User: How does a binder grip a helical surface where hydrophobic side chains lie among arginines and acidic residues? My target is a cyclic nucleotide-binding domain-containing protein, and the binder is a 64-residue minibinder.

Target: MNRGSDIMVYRTGVRHVTEFLREVDVLKGLSERHLDRISALCEETEFKEGDNLGDQDEPGHQIYIIRSGEIKATTGAQDKSLVVRTVREHETFPVAALFDPPIQITNARAFTDGTAFVIPRVKLIELCELEPRIGLHIYRAACRILVSRYRYALNRLADEHGANLEISANRAGGEL

Starting binder: NRFRSFRRALRRIFRRYFRRLERALRRAIPTGDLDAIVAAIDGPLRRFLGDLDQQYDYMVEKAQ

Backbone model:
């Protein structure tokens, strides 16, 4: 079976990327066919400790999926920056870039050296329009992740401040 | 197409969520009870997830 040999080499490369994508937060549960379509949009990149991967309040133009290393999501002024989350292997950011407007909620800074897959926002949306099932799945997953991140942050705030009663509940404090 | 429709629906669902959250917090914050404030946030979030899943199921079923 000559196709088997060519298929094995060709499929091994695709399988490696697709197998990694199966465990990615917004992609869990997609079929292998759909994951193959997404993998075709991925470009691999490296980052170094200290690299700037995004600025709070600026539009996000691409989606990162972390393969290795750690990214700190931070908020606040430069001299009072607060780390709100660490982004690790199989996690996606900025999730807010999937929505309209695609405004980043946090800064993103590399805490270590590492590698990521990068998907241009425009390319991902185009795929979702061609394959609506991909889009429905990813966007539902993204919404659920945003909710989970928001609940976690609020529960931490509640735990740390006890009877602290002043919570600013505006649109910026909620979500995009 | 149904993906574009889903994106439009998400904007409506987010607006509904923020209105519910605002109302719940207006009632809970004056109590000074941190558990009540946390609970006031959780209710709107559960409703948001319910609205999301309902719209998702509708879009999936419509495509069948």
């Amino acid at each position: 079976m000559n196709r088997g040999s060519d298929i094995m080499v060709y499929r091994t490369g695709v399988r490696h990327v697709t197998e990694f994508l199966r465990e990615v937060d917004v992609l869990k549960g997609l079929s292998e066919r759909h994951l193959d379509r997404i993998s075709a949009l991925c470009e691999e990149t490296e980052f170094k400790e200290g690299d700037n991967l995004g600025d709070q309040d600026e539009p996000g133009h691409q989606i990162y999926i972390i393969r290795s290393g750690e990214i700190k999501a931070t908020t606040g002024a430069q001299d009072k920056s607060l780390v709100v989350r660490t982004v690790r292997e199989h996690e996606t950011f900025p999730v807010a870039a999937l929505f309209d407007p695609p405004i980043q909620i946090t800064n993103a800074r590399a805490f270590t050296d590492g590698t990521a897959f990068v998907i241009p926002r425009v390319k991902l949306i185009e795929l979702c329009e061609l394959e609506p099932r991909i889009g429905l799945h990813i966007y539902r997953a993204a919404c659920r992740i945003l909710v989970s991140r928001y609940r976690y942050a609020l529960n931490r705030l509640a735990d740390e401040h006890g009877a602290n009663l002043e919570i600013s509940a505006n649109r910026a404090g909620g979500e995009l | 197409n149904r993906f574009r429709s889903f994106r439009r629906a998400l904007r409506r669902i987010f607006r509904r969520y923020f209105r519910r959250l605002e109302r719940a917090l207006r009632r809970a914050i004056p109590t000074g009870d941190l558990d009540a404030i946390v609970a006031a946030i959780d209710g709107p979030l559960r409703r948001f997830l319910g609205d999301l899943d309902q719209q998702y199921d509708y879009m999936v079923e419509k495509a069948q």

Reply: It has to cover the nonpolar patches while accommodating the charges around them, here by laying two helices against the site. All structures and binding effects discussed come from computer modelling, not measurement. Each variant is compared with the reference, the best design so far, which is initially your starting binder.

User: What does D33L do in the binder's connecting loop?

Reply: D33 has no lasting contact with the target, and predicted affinity is essentially unchanged. Leucine finds no partner either, probably because the position lies too far away. The reference keeps D33.

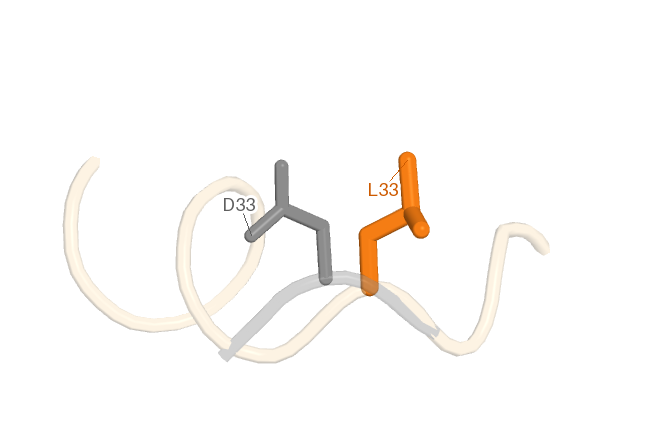
D33L, with the old side chain gray and the new one orange; target residues, blue in close-ups, are too distant to appear here. The close-ups each come from a single predicted structure, whose polar contacts are dashed; a bond that most other predictions lack is treated as absent in the text.

User: And F3Q, early in the first helix?

Reply: F3 rests against target C128, E129, P132, G135 and Y139. Predicted affinity falls sharply, and the model cannot place the variant reliably. A polar amide is probably a poor substitute for a broad nonpolar ring on this patch.

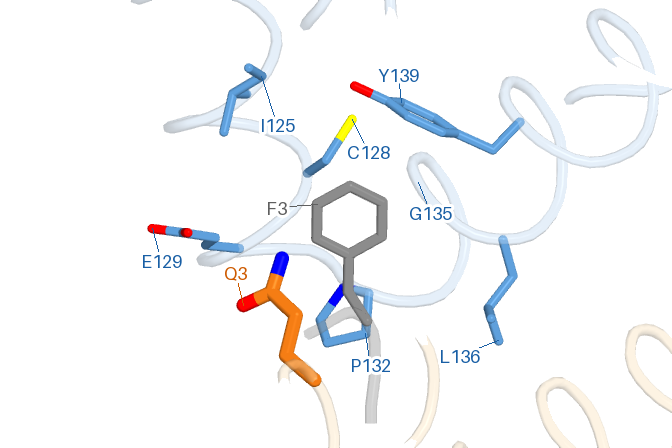
F3Q, overlaid on the reference pose, near target C128, E129, P132, G135 and Y139.

User: What about F3L, which keeps the position hydrophobic?

Reply: Replacing the same ring with leucine makes predicted affinity fall. L3 retains four of the partners but misses target P132, and binder N1 loses its hydrogen bond to the backbone of target E129. New contacts from binder F14 and Y17 farther along do not compensate. The ring's size and shape seem to matter, so F3 stays.

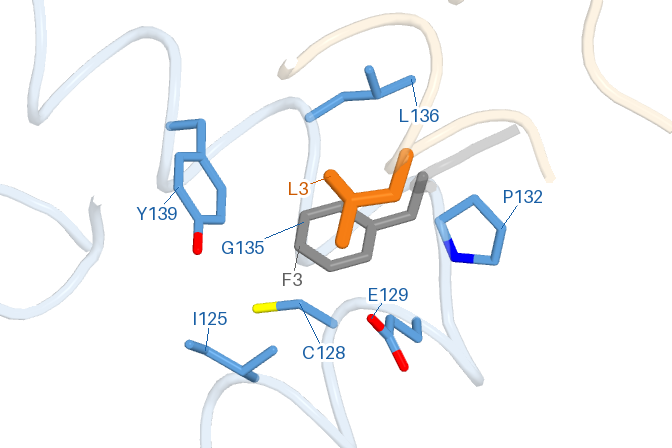
F3L among target C128, E129, P132, G135 and Y139.

User: How does Y56E fare in the second helix?

Reply: Y56 lies against target L136 and R140. There is a large fall in predicted affinity, with no dependable bound arrangement. Glutamate could in principle pair with arginine, but it likely cannot replace the ring's cover of the leucine and the arginine's hydrocarbon stem. Y56 is retained.

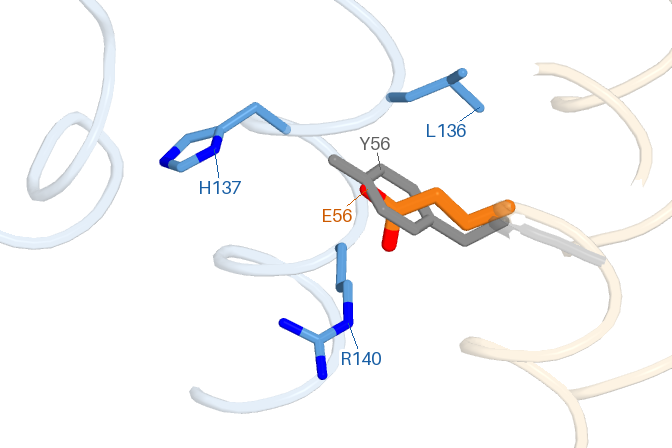
Y56E beside target L136, H137 and R140.

User: What happens with V38H?

Reply: V38, early in the second helix, only grazes target N155 and A158. Predicted affinity rises sharply. Histidine sits against target N155 and hydrogen-bonds to both it and D159, suggesting that this spot suits a polar side chain. Binder F14 and Y17 also gain contact with target V147, and Y17 with target Y150. This variant becomes the reference.

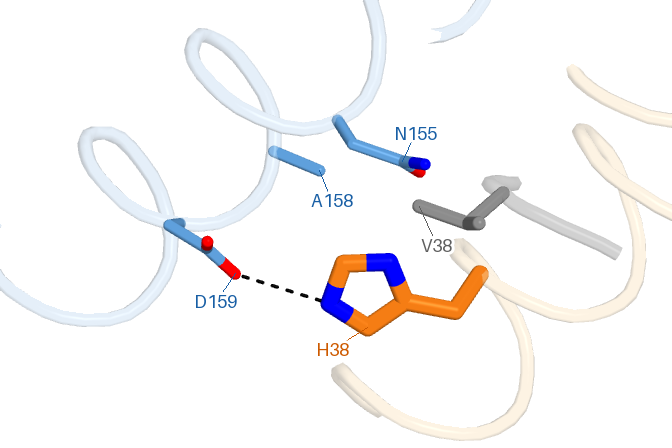
V38H with target N155, A158 and D159.

User: With H38 in place, what does L45Y do?

Reply: L45, midway along the second helix, touches target V147 and R151. With tyrosine, predicted affinity rises. The ring keeps both partners and also reaches target S148, so broader coverage is the likely benefit. The reference now carries V38H and L45Y.

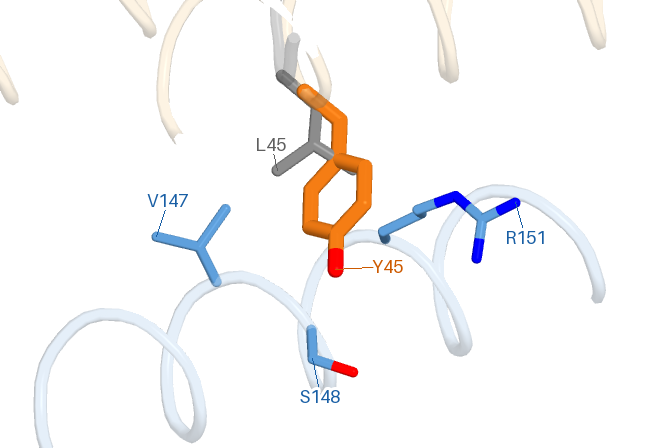
L45Y against target V147, S148 and R151.

User: And L52F, two turns along?

Reply: L52 nestles among target R140, C143 and R144. Predicted affinity falls steeply. Phenylalanine touches the same residues, but binder F48 loses contact with target C143. The bulkier ring may disturb neighbouring packing, though the contacts alone hardly explain so large an effect. L52 stays.

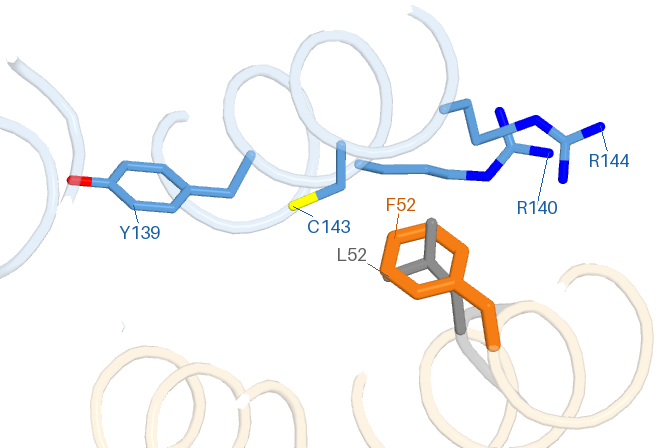
L52F among target Y139, R140, C143 and R144.

User: What about H38N?

Reply: H38 hydrogen-bonds to target N155 and D159. Predicted affinity holds about level with asparagine, which keeps only the bond to N155. A smaller polar group apparently suffices, without needing both partners. The reference retains H38.

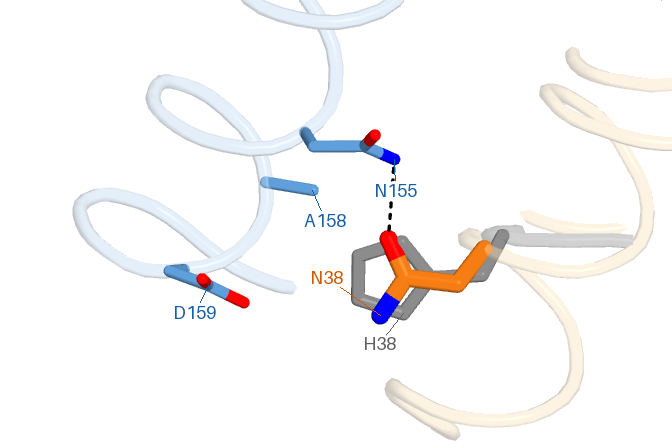
H38N near target N155, A158 and D159.

User: What does D42Y do, one turn away?

Reply: D42 forms a salt bridge with target R151 and a hydrogen bond to target N155. Predicted affinity barely moves. Tyrosine leans on R151 instead, while binder H38 loses its contacts with N155. New packing may offset the lost polar interactions, and the mutation is not carried forward.

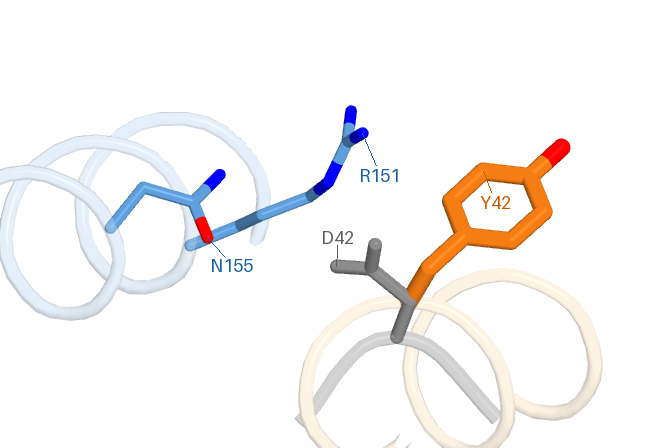
D42Y beside target R151 and N155.

User: And V60L, near the binder's C terminus?

Reply: V60 just brushes target R133 and L136. The variant shows no real change in predicted affinity. Leucine makes fuller contact with both, but extra packing at this edge seems to add little, so V60 remains.

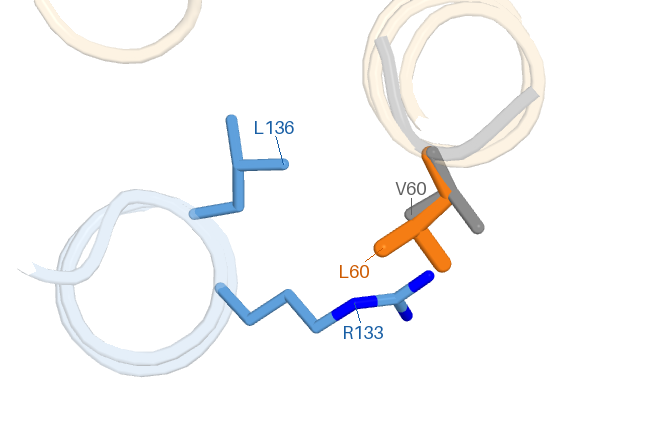
V60L with target R133 and L136.

User: How about I37T?

Reply: I37, in the second helix, lightly touches target A158 and L165. Predicted affinity stays much the same. Threonine keeps only a glancing contact with A158, and there was probably little to lose. The reference is unchanged.

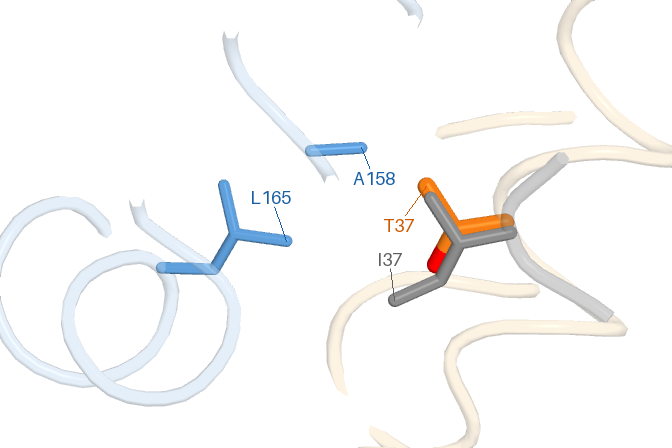
I37T near target A158 and L165.

User: What if D42N removes the charge at position 42?

Reply: The aspartate pairs with target R151 and hydrogen-bonds to target N155. Predicted affinity is steady without its charge. Asparagine hydrogen-bonds to both residues, so a neutral partner appears adequate. D42 stays in the reference.

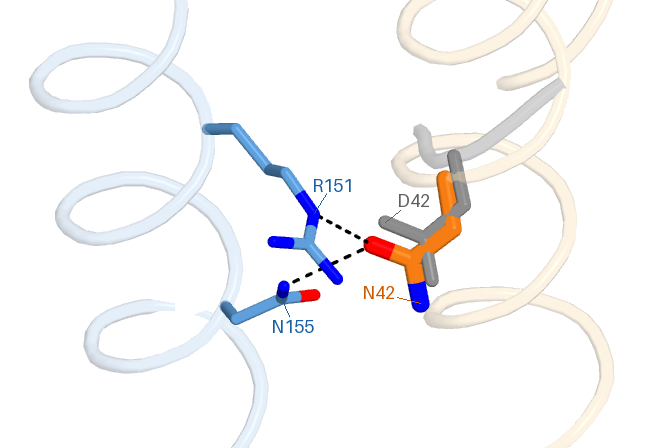
D42N with target R151 and N155.

User: Back in the first helix, what does F6L do?

Reply: F6 spans target L136 and Y139. This mutation makes predicted affinity fall. Leucine reaches only L136, while binder F3 loses target P132 and binder R7 loses target Y139. The ring likely both covers the target and helps seat its neighbours, so it is kept.

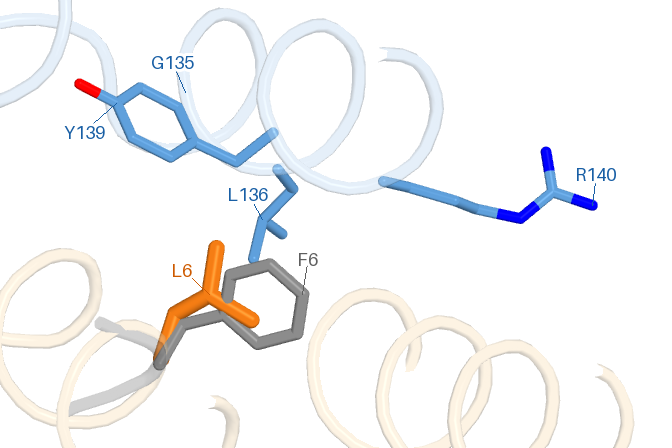
F6L beside target G135, L136, Y139 and R140.

User: And Y17F, farther along that helix?

Reply: Y17 lies on target V147 and Y150. Removing its hydroxyl leaves predicted affinity about where it was. Phenylalanine keeps both contacts, suggesting that the ring does the packing. A salt bridge also appears between binder R11 and target D100, without evident benefit. The reference keeps Y17.

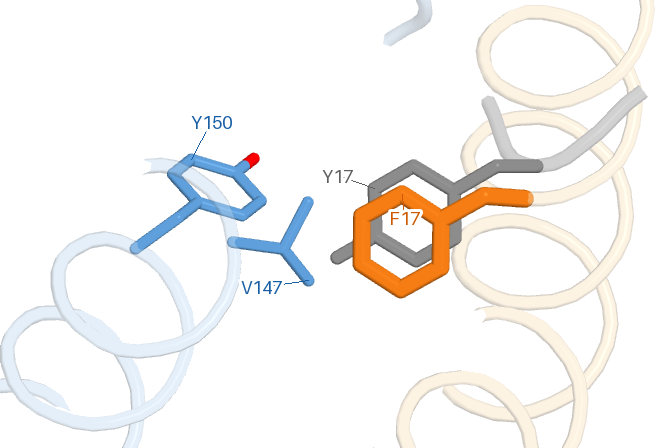
Y17F against target V147 and Y150.

User: What comes of M59L?

Reply: M59, late in the second helix, touches target L136. Predicted affinity is comparable with leucine, which makes the same contact. One nonpolar side chain seems able to stand in for another here, and M59 remains.

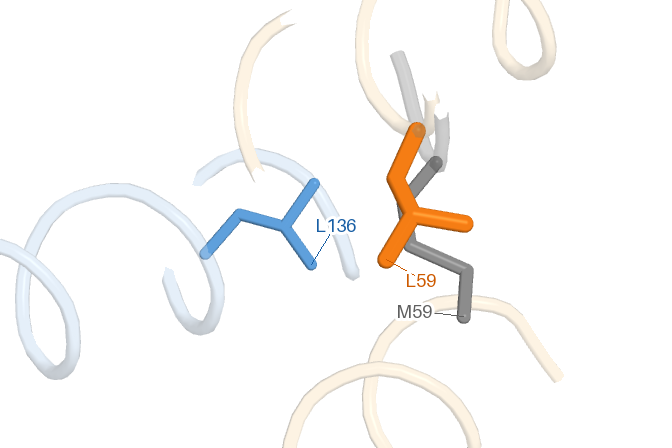
M59L next to target L136.

User: And the polar alternative, M59Q?

Reply: This again replaces the methionine resting on target L136, and predicted affinity hardly shifts. Glutamine still touches L136, and binder I37 picks up target G162. Together with leucine, this suggests a tolerant position. The reference stands.

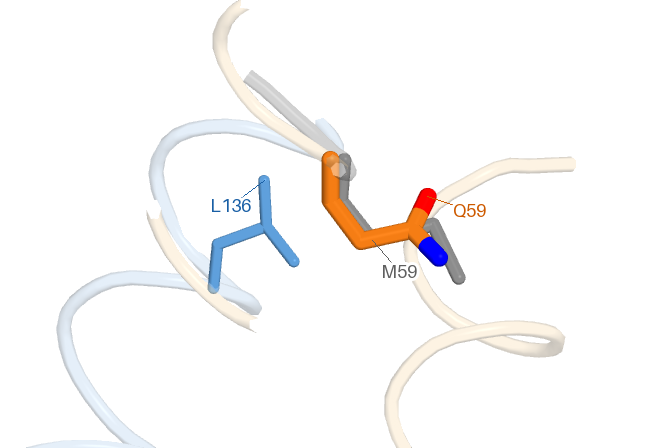
M59Q next to target L136.

User: What does shortening a side chain with I41V do?

Reply: I41, in the second helix, contacts target R151, L154 and N155. Predicted affinity remains similar. Valine reaches all three, so the extra carbon appears dispensable, though the reference keeps isoleucine.

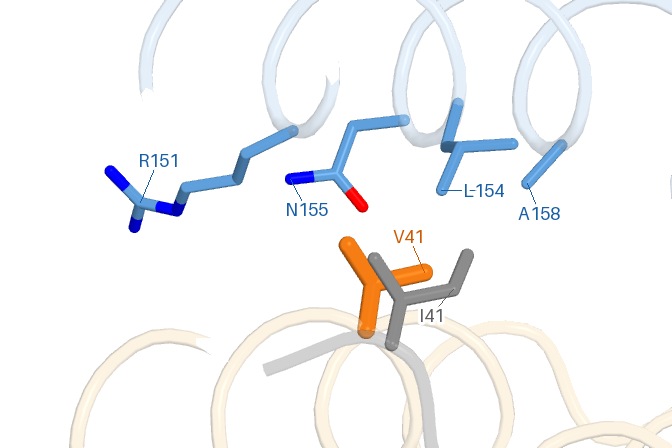
I41V among target R151, L154, N155 and A158.

User: How does D42F compare?

Reply: It removes the aspartate's polar links to target R151 and N155, with no appreciable change in predicted affinity. Like tyrosine, phenylalanine rests on R151, and binder H38 loses its hold on N155. Packing may again substitute for polar contacts. D42 is retained.

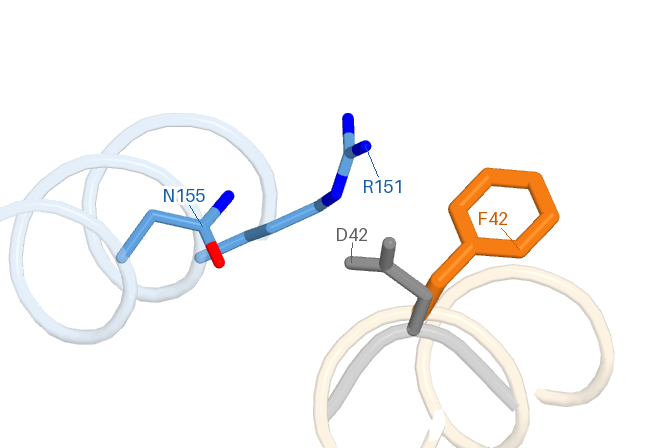
D42F beside target R151 and N155.

User: What about R4S, in the first helix?

Reply: R4 forms a salt bridge with target E129. Predicted affinity is effectively the same with serine, which has no persistent target contact. The bridge may contribute little because water competes for both charges. R4 stays.

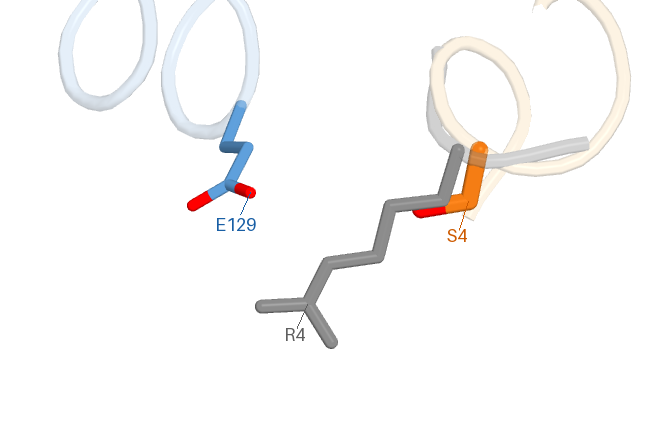
R4S near target E129.

User: Which design ranks best overall?

Reply: The variant carrying V38H and L45Y. Its predicted affinity is far above that of the start, and its interface is modelled with confidence.

Best design: NRFRSFRRALRRIFRRYFRRLERALRRAIPTGDLDAIHAAIDGPYRRFLGDLDQQYDYMVEKAQ

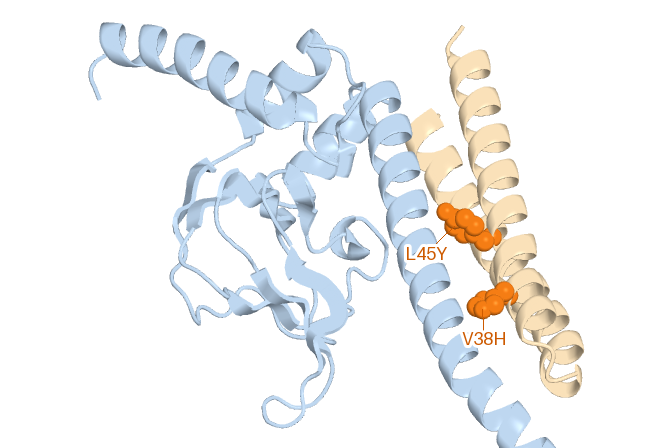
The whole complex, with the target pale blue, the binder pale orange, and binder H38 and Y45 as orange spheres.

User: So what does this target want from a binder?

Reply: The predictions favor aromatic rings at binder positions 3, 6 and 56, covering the target from C128 to R140. They also favor leucine at 52 against target C143, tyrosine at 45 across target V147, S148 and R151, and a hydrogen-bonding histidine or asparagine at 38 near target N155.

They disfavor trading binder F3 or F6 for leucine, replacing F3 with glutamine or Y56 with glutamate, and enlarging L52 to phenylalanine. Binder positions 4, 17, 33, 37, 41, 42, 59 and 60 tolerate the mutations tried, even those that remove a salt bridge. Predicted affinity here seems to rest mainly on well-fitted packing, with a polar partner at position 38.